Designing an antibody against a PRC-barrel domain protein

The target is a PRC-barrel domain-containing protein from Myxococcota, possibly a single domain of it.

Target sequence: MKQTSESLRGRTVIGSDGRLIGDITQLVIDDITWRIEAINVKLRKDVATHIGAGWSVFHAATVEIPTSKVQSVGDAVILAMTVDDLRQVLPDVTGPEPAVPLP

The binder is an antibody Fv, numbered sequentially along each chain.

Starting design: VH: EVQLVESGGGVVQPGGSLRLSCAVSGFTVSDHVMHWVRQAPGKGLDWVSLIGWDDSQKYYADSVKGRFTISRDSSKNSLYLQMNSLRTEDTALYYCAKAKESDDYVYGGVLDIWGQGTMVTVSS VL: DIQMTQSPSSLSASVGDRVTITCRASQSINDYLNWYQQKPGKAPKLLIYVASSLQSGVPSRFSGSGSGTDFTLTISSLQPEDFATYYCQQYGSDSITFGPGTKVDIK

In silico complex, binder last:
């Protein structure tokens, strides 16, 4: 099914474990091949906290997820990754501190 | 009801100091990102500072770094702006503002509730 | 530091007109852009957050669009209470910057 970039922005992203991850903010396009290489996803607070992603006081943390990890596109985008698997795609997230509470 | 009331404004000479207060009701000041924003007479909005959920999370506009300090006191449910080494260009109406809260996402940069402001005039 | 511009700086319009105000960031801010309305002698009021989300209690004639560097606030049918100054504001890079404002006056 054809999608526009605008229709995908804001689309809910769900992990293979059924957890709500966040929303698509941008598409990453290779300007030589014209392929969509990745999606940028802003993370829900609980997901960012769970995987140890830092977050800015200004806005949510964002991760870049390769399109090879997208399982399906429908009313939501389903990943081939669990929430725990998202640790594999963490950048060096700058922020005042991780949101994860200490034990 | 949520309410923000600024006070502590006045007239001061260049080089002087003032401390602004923002009395908060309807929510706990330490649970939210809080801001100071100023507006010179007849001019636009000029962001000054914020403090996050943790007191170590303080950010300042370049024009005020080293001169202004944001703080809060949970026992008084109040936000403060200590202004030192004041300059004539600091003359403005100073607003405090609360960031939007959500269970789902961080909106610390979204200012949903504003006070009415307190006037600071820096002149000889 | 991210610089914000707004166009036009002022405009005159009649009740019922469609009004479009643009905001440009000096570098990409994704969708981290807000719109505020301010009437003389009053505090600013949040209209739109995250580029296109309508704040609770704001009439549906207000809408926002855009991402990256270029953003638009649209008032589909201008009402008498909409004569005000409108500010965009970015929060996408460990700083906050307001645009210079767009004054909307009665024609």
């Amino acid at each position: 099914m054809k999608q526009t970039s605008e229709s995908l922005r804001g689309r809910t992203v769900i992990g293979s474990d059924g957890r709500l991850i966040g929303d698509i903010t941008q598409l990453v396009i290779d300007d030589i091949t014209w392929r969509i290489e990745a999606i940028n996803v802003k993370l829900r607070k609980d997901v960012a906290t769970h995987i140890g992603a830092g977050w800015s006081v200004f806005h949510a943390a964002t991760v870049e997820i390769p399109t090879s990890k997208v399982q399906s596109v429908g009313d939501a985008v389903i990943l081939a990754m669990t929430v725990d698997d998202l640790r594999q795609v963490l950048p060096d997230v700058t922020g005042p501190e991780p949101a994860v509470p200490l034990p | 009801e949520v309410q923000l009331v600024e006070s502590g404004g006045g007239v001061v000479q260049p080089g002087g100091s003032l401390r602004l207060s923002c009395a908060v009701s309807g929510f706990t000041v330490s649970d939210h990102v809080m801001h100071w924003v100023r507006q010179a007479p007849g001019k636009g909005l000029d962001w000054v500072s914020l403090i996050g959920w943790d007191d170590s999370q303080k950010y300042y506009a370049d024009s005020v770094k080293g001169r202004f300090t944001i703080s809060r006191d949970s026992s008084k449910n109040s936000l403060y702006l200590q202004m030192n080494s004041l300059r004539t260009e600091d003359t403005a109406l100073y607003y405090c503002a609360k960031a939007k809260e959500s269970d789902d996402y961080v909106y610390g940069g979204v200012l949903d509730i504003w006070g009415q402001g307190t006037m600071v005039t820096v002149s000889s | 530091d991210i610089q914000m511009t707004q166009s036009p700086s002022s405009l005159s319009a009649s009740v019922g007109d469609r009004v479009t105000i643009t905001c440009r960031a000096s570098q990409s801010i994704n969708d981290y852009l807000n719109w505020y309305q301010q009437k003389p002698g009053k505090a600013p009021k949040l209209l739109i957050y995250v580029a296109s989300s309508l704040q609770s209690g704001v009439p549906s004639r207000f809408s926002g669009s855009g991402s990256g560097t270029d953003f638009t606030l649209t008032i589909s049918s201008l009402q008498p209470e909409d004569f005000a100054t409108y500010y965009c504001q970015q929060y996408g890079s460990d700083s906050i910057t307001f645009g210079p404002g767009t004054k909307v006056d009665i024609k």

The site includes the target's strand residues G22, D23, K42 and L43, nearby R44, helical K45, and a loop carrying V57, F58 and H59. Binder residues are always labelled heavy or light; all others belong to the target. Every structure and binding effect here is predicted, and none is measured.

Q: Heavy G52 grazes V57, and heavy E101 forms a salt bridge with K45. Would heavy G52R with heavy E101K be expected to raise or lower binding?

A: Lower it sharply, most likely. No reliable pose emerges. Lysine may repel K45, and arginine may crowd V57.

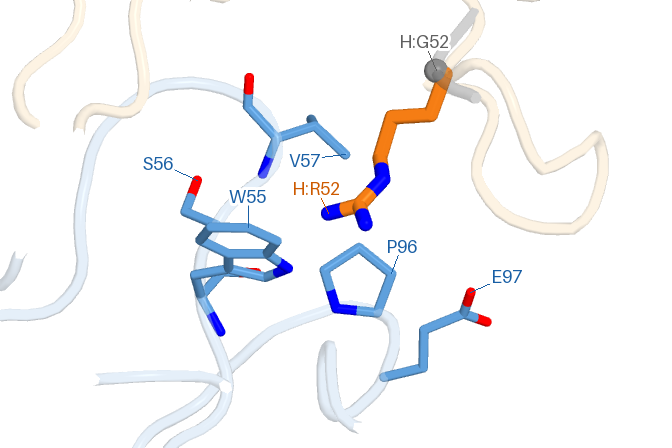
Heavy G52R on the earlier pose near V57, with old side chains gray, new ones orange and target residues blue. Only one of the repeated predictions is pictured each time, with dashes for its possible hydrogen bonds; the text follows the consensus of the predictions, so the two can differ.

Q: Heavy L50 rests against V57 and F58, heavy D104 pairs with R44, heavy G108 hydrogen-bonds to F58's backbone, and light Y32 contacts H59. What is the expected outcome of heavy L50Q, heavy D104N, heavy G108N and light Y32D?

A: Probably much diminished binding, with no dependable pose. Polar glutamine may suit the hydrophobic V57 and F58 poorly, though any of these substitutions could contribute.

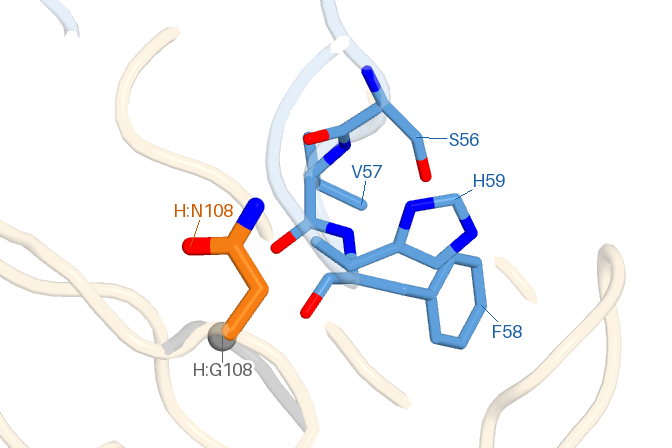
Heavy G108N on the earlier pose, beside V57, F58 and H59.

Q: Heavy G52 skims V57, while light Y91 lies against F58 and H59. Is heavy G52H with light Y91N predicted to improve on the running best?

A: No, a large step backward, and the pose is uncertain. Losing an aromatic ring beside F58 may hurt, as may adding bulk at heavy 52.

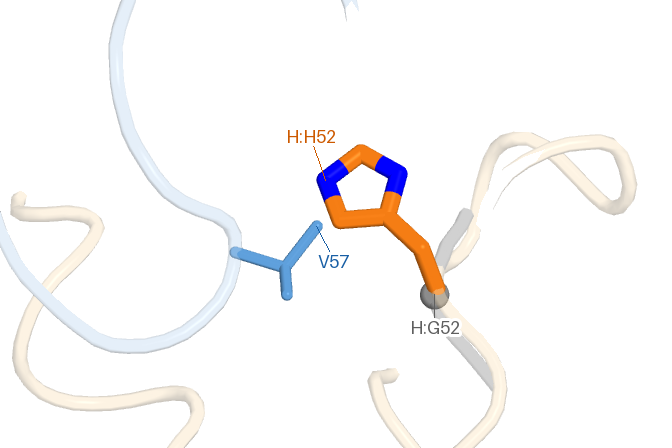
Heavy G52H on the earlier pose, beside V57.

Q: Heavy S102 hydrogen-bonds with K45, heavy V106 touches K45, W55 and H59, light S28 has no stable contact, and light Y32 meets H59. Would heavy S102E, heavy V106N, light S28R and light Y32R be expected to raise or lower binding?

A: Lower it, most likely. Without a trustworthy pose, the loss of valine's nonpolar packing is only one possible cause.

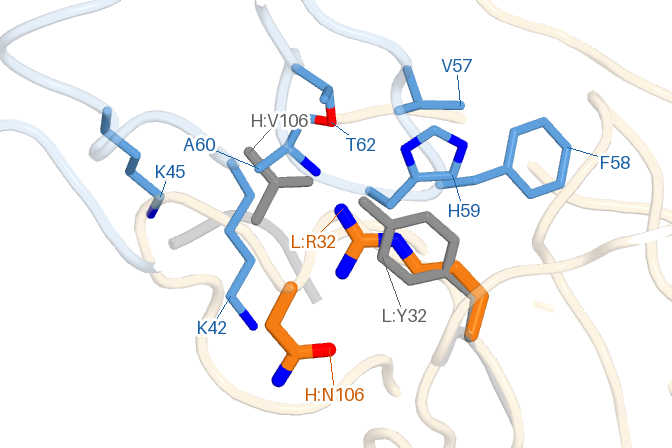
Heavy V106N and light Y32R on the earlier pose, near K45, F58 and H59.

Q: Heavy S102 bonds with K45, light Y32 contacts H59, and light D94 and light I96 flank F58. What is the expected outcome of heavy S102R, light Y32G, light D94G and light I96S?

A: Probably far weaker binding, and no pose is convincing. The smaller side chains may leave F58 poorly enclosed.

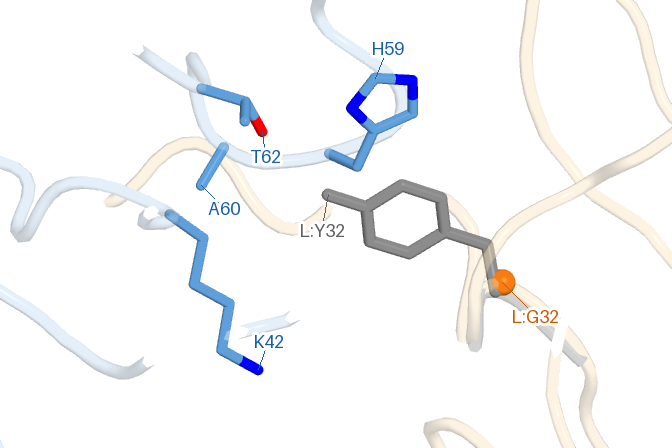
Light Y32G on the earlier pose, near H59 and A60.

Q: Heavy E101 pairs with K45, while heavy D112 makes no lasting contact. Is heavy E101D with heavy D112E predicted to be an improvement?

A: No, roughly equal. Neither new residue holds the target. The shorter aspartate loses the salt bridge, which therefore seems dispensable.

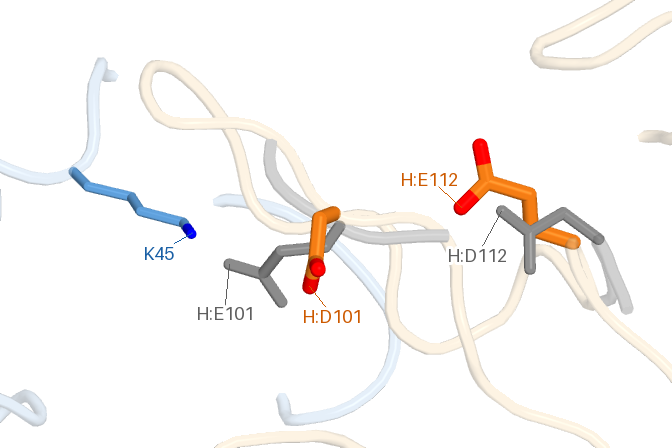
Heavy E101D and heavy D112E, with K45.

Q: Heavy Y105 lies across G22, K42, L43 and R44 and hydrogen-bonds to D23; light Y32 touches H59. Would heavy Y105D with light Y32Q be expected to raise or lower binding?

A: Neither; it would likely stay about the same. The aspartate forms a salt bridge with K42, and the glutamine hydrogen-bonds to H59 and F58's backbone. The pose moves, costing heavy D104 and heavy G108 their backbone bonds, so gains may offset losses.

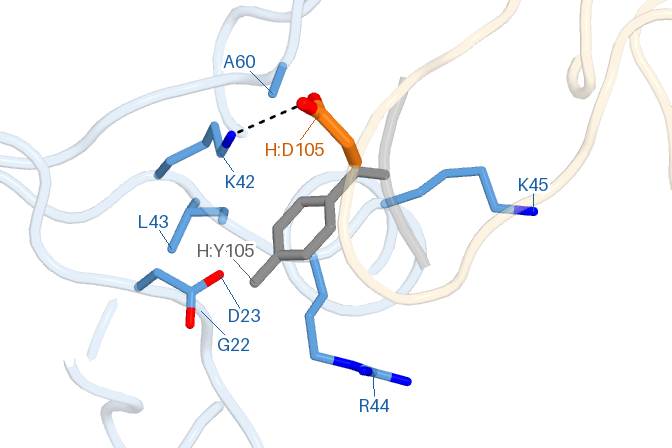
Heavy Y105D, with D23, K42 and R44.

Q: Heavy L50 contacts V57 and F58, and light Y91 contacts F58 and H59. What is the expected outcome of heavy L50A with light Y91F?

A: Probably improved binding, so both carry forward in the running best. The phenylalanine keeps tyrosine's partners, the alanine touches only F58, and heavy H35 now reaches F58 too. Trimming a leucine and a hydroxyl may let F58 settle more snugly, though the two effects cannot be separated.

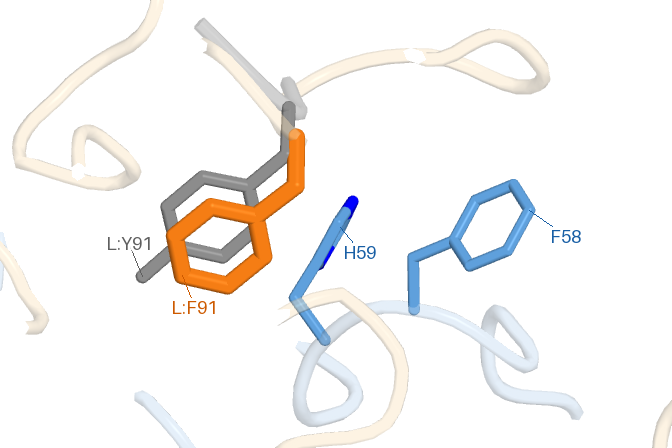
Light Y91F, with F58 and H59.

Q: Heavy S102 bonds with K45, heavy G109 bonds to F58's backbone, light Y32 meets H59, and light F91 meets F58 and H59. Are heavy S102V, heavy G109S, light Y32D and light F91E together predicted to be an improvement?

A: No, a step backward. The pose shifts, both hydrogen bonds vanish, and the new acids hardly reach the loop. Carboxylates are probably poor replacements for rings here.

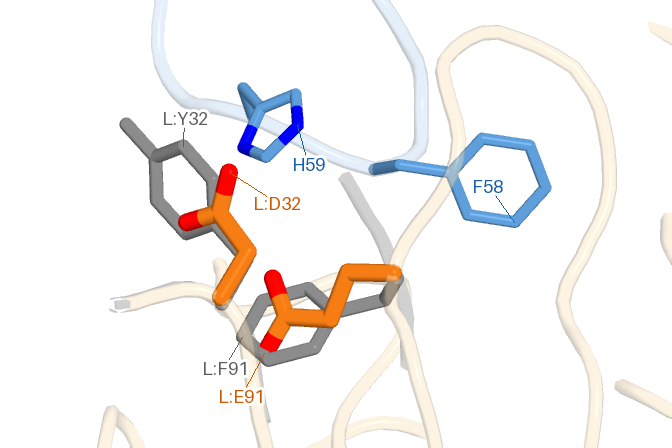
Light Y32D and light F91E by F58 and H59, with the old binder laid onto the new pose.

Q: Heavy G108 bonds to F58's backbone, light S28 brushes Q26, light Y32 rests on H59, and light G92 grazes it. Would heavy G108F, light S28N, light Y32H and light G92S be expected to raise or lower binding?

A: Lower it greatly, most likely, leaving no credible pose. One suspect is the bulky ring at heavy 108, where the backbones approach closely.

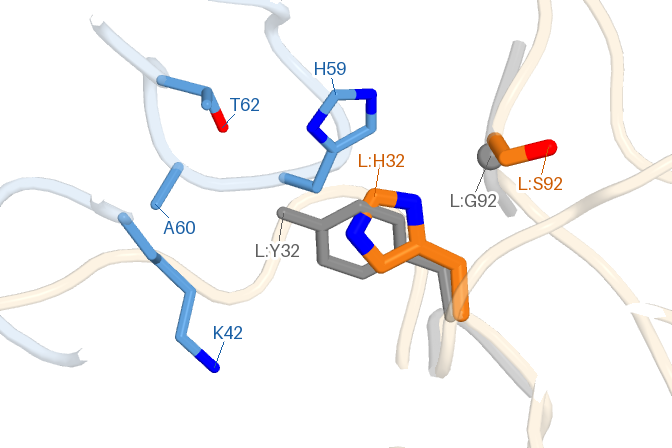
Light Y32H and light G92S on the earlier pose, near H59 and A60.

Q: Light Y32 contacts H59, and light D94 now only skims F58. What is the expected outcome of light Y32G with light D94W?

A: Probably unchanged binding. The glycine loses H59 while the tryptophan finds P96. Either these changes balance or neither matters much.

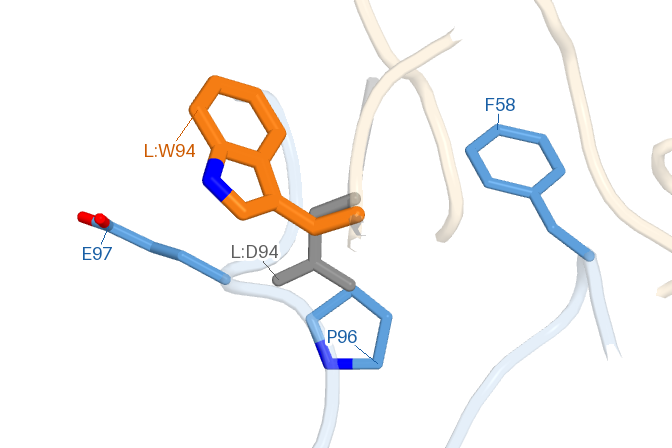
Light D94W near F58 and P96, with the old binder laid onto the new pose.

Q: Light Y32 rests on H59, which light G92 scarcely reaches. Is light Y32H with light G92E predicted to be an improvement?

A: Yes, and both join the running best. The histidine preserves packing against H59, while light E92 adds a hydrogen bond to it involving the backbone. That bond may explain the gain, without proving that glutamate's charge helps.

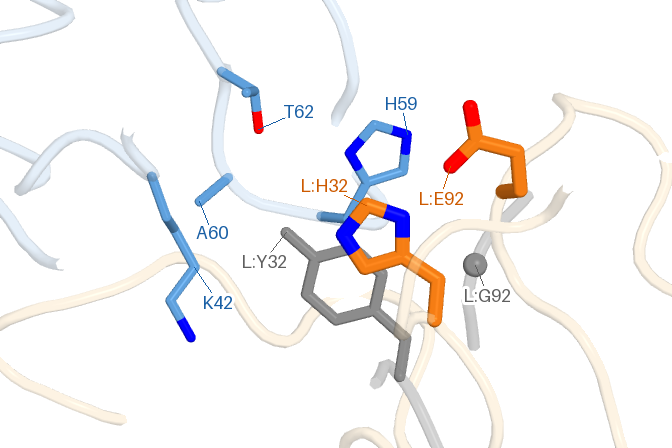
Light Y32H and light G92E, with H59 and A60.

Q: Heavy S102 bonds with K45, heavy G108 now bonds to the backbones of V57 and F58, and heavy Y107 and light S93 graze F58. Would heavy S102E, heavy Y107Q, heavy G108R and light S93I be expected to raise or lower binding?

A: Lower it steeply, most likely. The glutamate loses K45, and the arginine gives up the V57 bond while bringing positive charge near K45. Every replacement of heavy G108 so far accompanies a loss, suggesting glycine fits best.

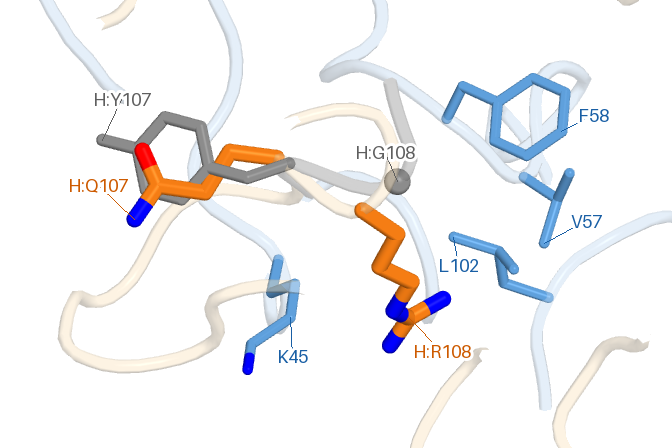
Heavy G108R and heavy Y107Q, with K45, V57, F58 and L102.

Q: Heavy V33 brushes V57 and F58, heavy G109 bonds to F58's backbone, light E92 bonds with H59, and light S93 grazes F58. What is the expected outcome of heavy V33A, heavy G109R, light E92W and light S93D?

A: Probably much diminished binding. The arginine contacts V57 and F58, but the pose shifts, heavy H35 and heavy A50 lose F58, and the H59 bond disappears. The new contacts apparently cannot replace the old fit.

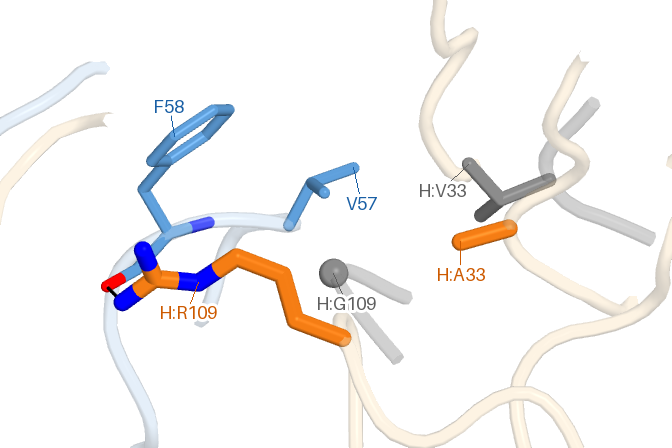
Heavy G109R and heavy V33A, with V57 and F58.

Q: Heavy S102 bonds with K45, heavy D103 skims it, heavy D104 pairs with R44 and bonds to K45's backbone, and heavy Y107 grazes F58. Are heavy S102D, heavy D103E, heavy D104K and heavy Y107L together predicted to be an improvement?

A: Yes, and all enter the running best. The lysine forms a salt bridge with D23 and still packs against R44 despite their like charges. The hydrogen bonds to K45 survive, heavy E101 regains its lapsed salt bridge there, and heavy Y105 reaches A60. The rearranged charges may suit this mixed acidic and basic patch, but no substitution earns sole credit.

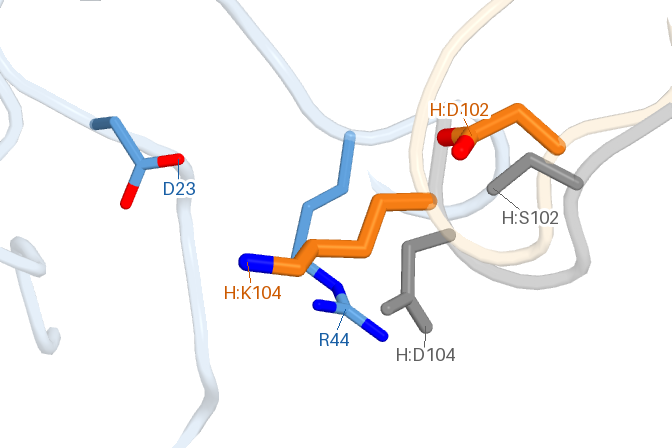
Heavy D104K and heavy S102D, with D23 and R44.

Q: Heavy V33 lightly touches V57 and F58, and heavy G109 bonds to F58's backbone. Would heavy V33A with heavy G109S be expected to raise or lower binding?

A: Lower it sharply, most likely. The serine bonds to V57 instead, the pose moves, and heavy H35 and heavy A50 again lose F58. Each design replacing heavy G109 shifts, hinting that even a small side chain disturbs the fit, although the alanine may share the blame.

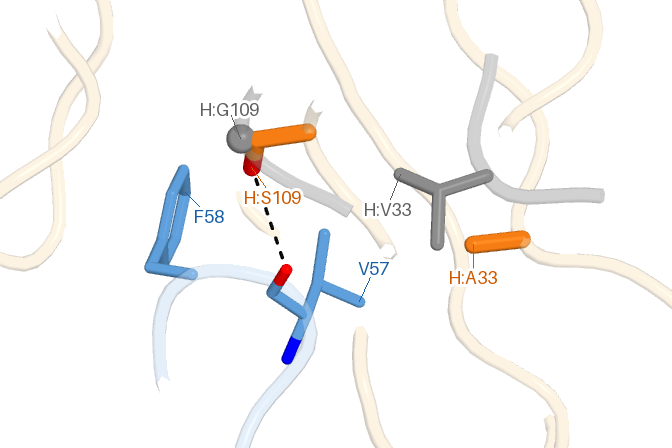
Heavy G109S and heavy V33A, with V57 and F58.

Q: Heavy S30 has no stable contact, while heavy Y105 hydrogen-bonds to D23 and packs against it, K42, L43, R44 and A60. What is the expected outcome of heavy S30A with heavy Y105L?

A: Probably diminished binding. The leucine touches only K42, and a new salt bridge from light D31 to K42 seems insufficient. Leucine offers neither tyrosine's ring and hydroxyl nor the earlier aspartate's charge, which may explain the loss.

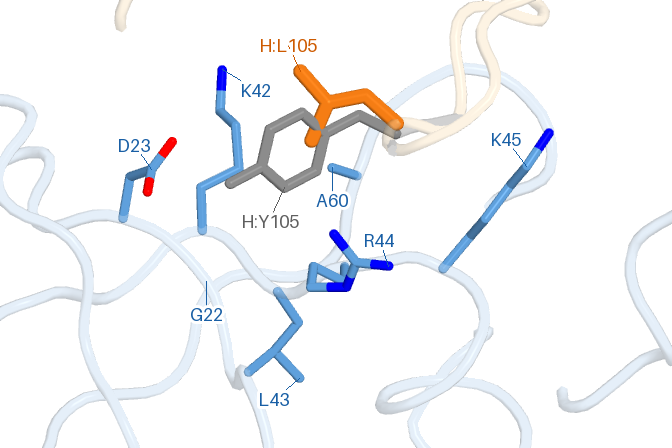
Heavy Y105L, with D23, K42 and R44.

The best design carries heavy L50A, S102D, D103E, D104K and Y107L, with light Y32H, Y91F and G92E. It is predicted to bind far better than the start, with a confidently modelled interface.

Final design: VH: EVQLVESGGGVVQPGGSLRLSCAVSGFTVSDHVMHWVRQAPGKGLDWVSAIGWDDSQKYYADSVKGRFTISRDSSKNSLYLQMNSLRTEDTALYYCAKAKEDEKYVLGGVLDIWGQGTMVTVSS VL: DIQMTQSPSSLSASVGDRVTITCRASQSINDHLNWYQQKPGKAPKLLIYVASSLQSGVPSRFSGSGSGTDFTLTISSLQPEDFATYYCQQFESDSITFGPGTKVDIK

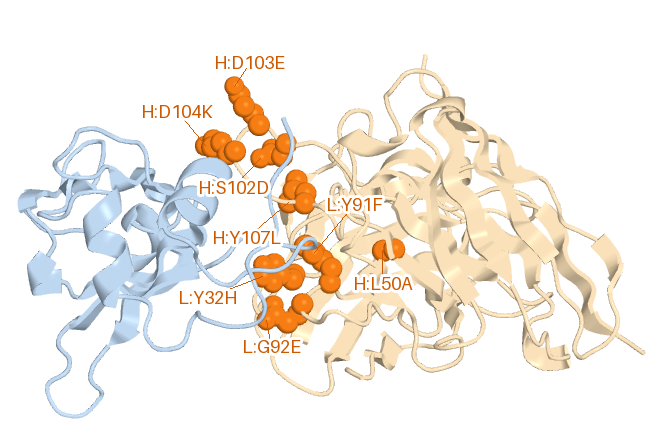
The final complex, with the target pale blue, the binder pale orange and changed side chains as orange spheres.

The predictions favor a snug, largely nonpolar pocket for F58, lined by heavy H35, a small heavy A50, heavy Y59, light F91 and light I96. Heavy W53 and heavy V106 help cover V57, and glycines at heavy 108 and 109 bond to the loop's backbone. Beside H59, they favor light H32 paired with light E92. Across D23 to K45, they favor tyrosine at heavy 105 and lysine at heavy 104, preceded by acidic residues.

They disfavor designs that add side chains at heavy 52, 108 or 109, put polar residues in the F58 pocket, or bring positive charge near K45. Since every design combines substitutions, these preferences remain inferences.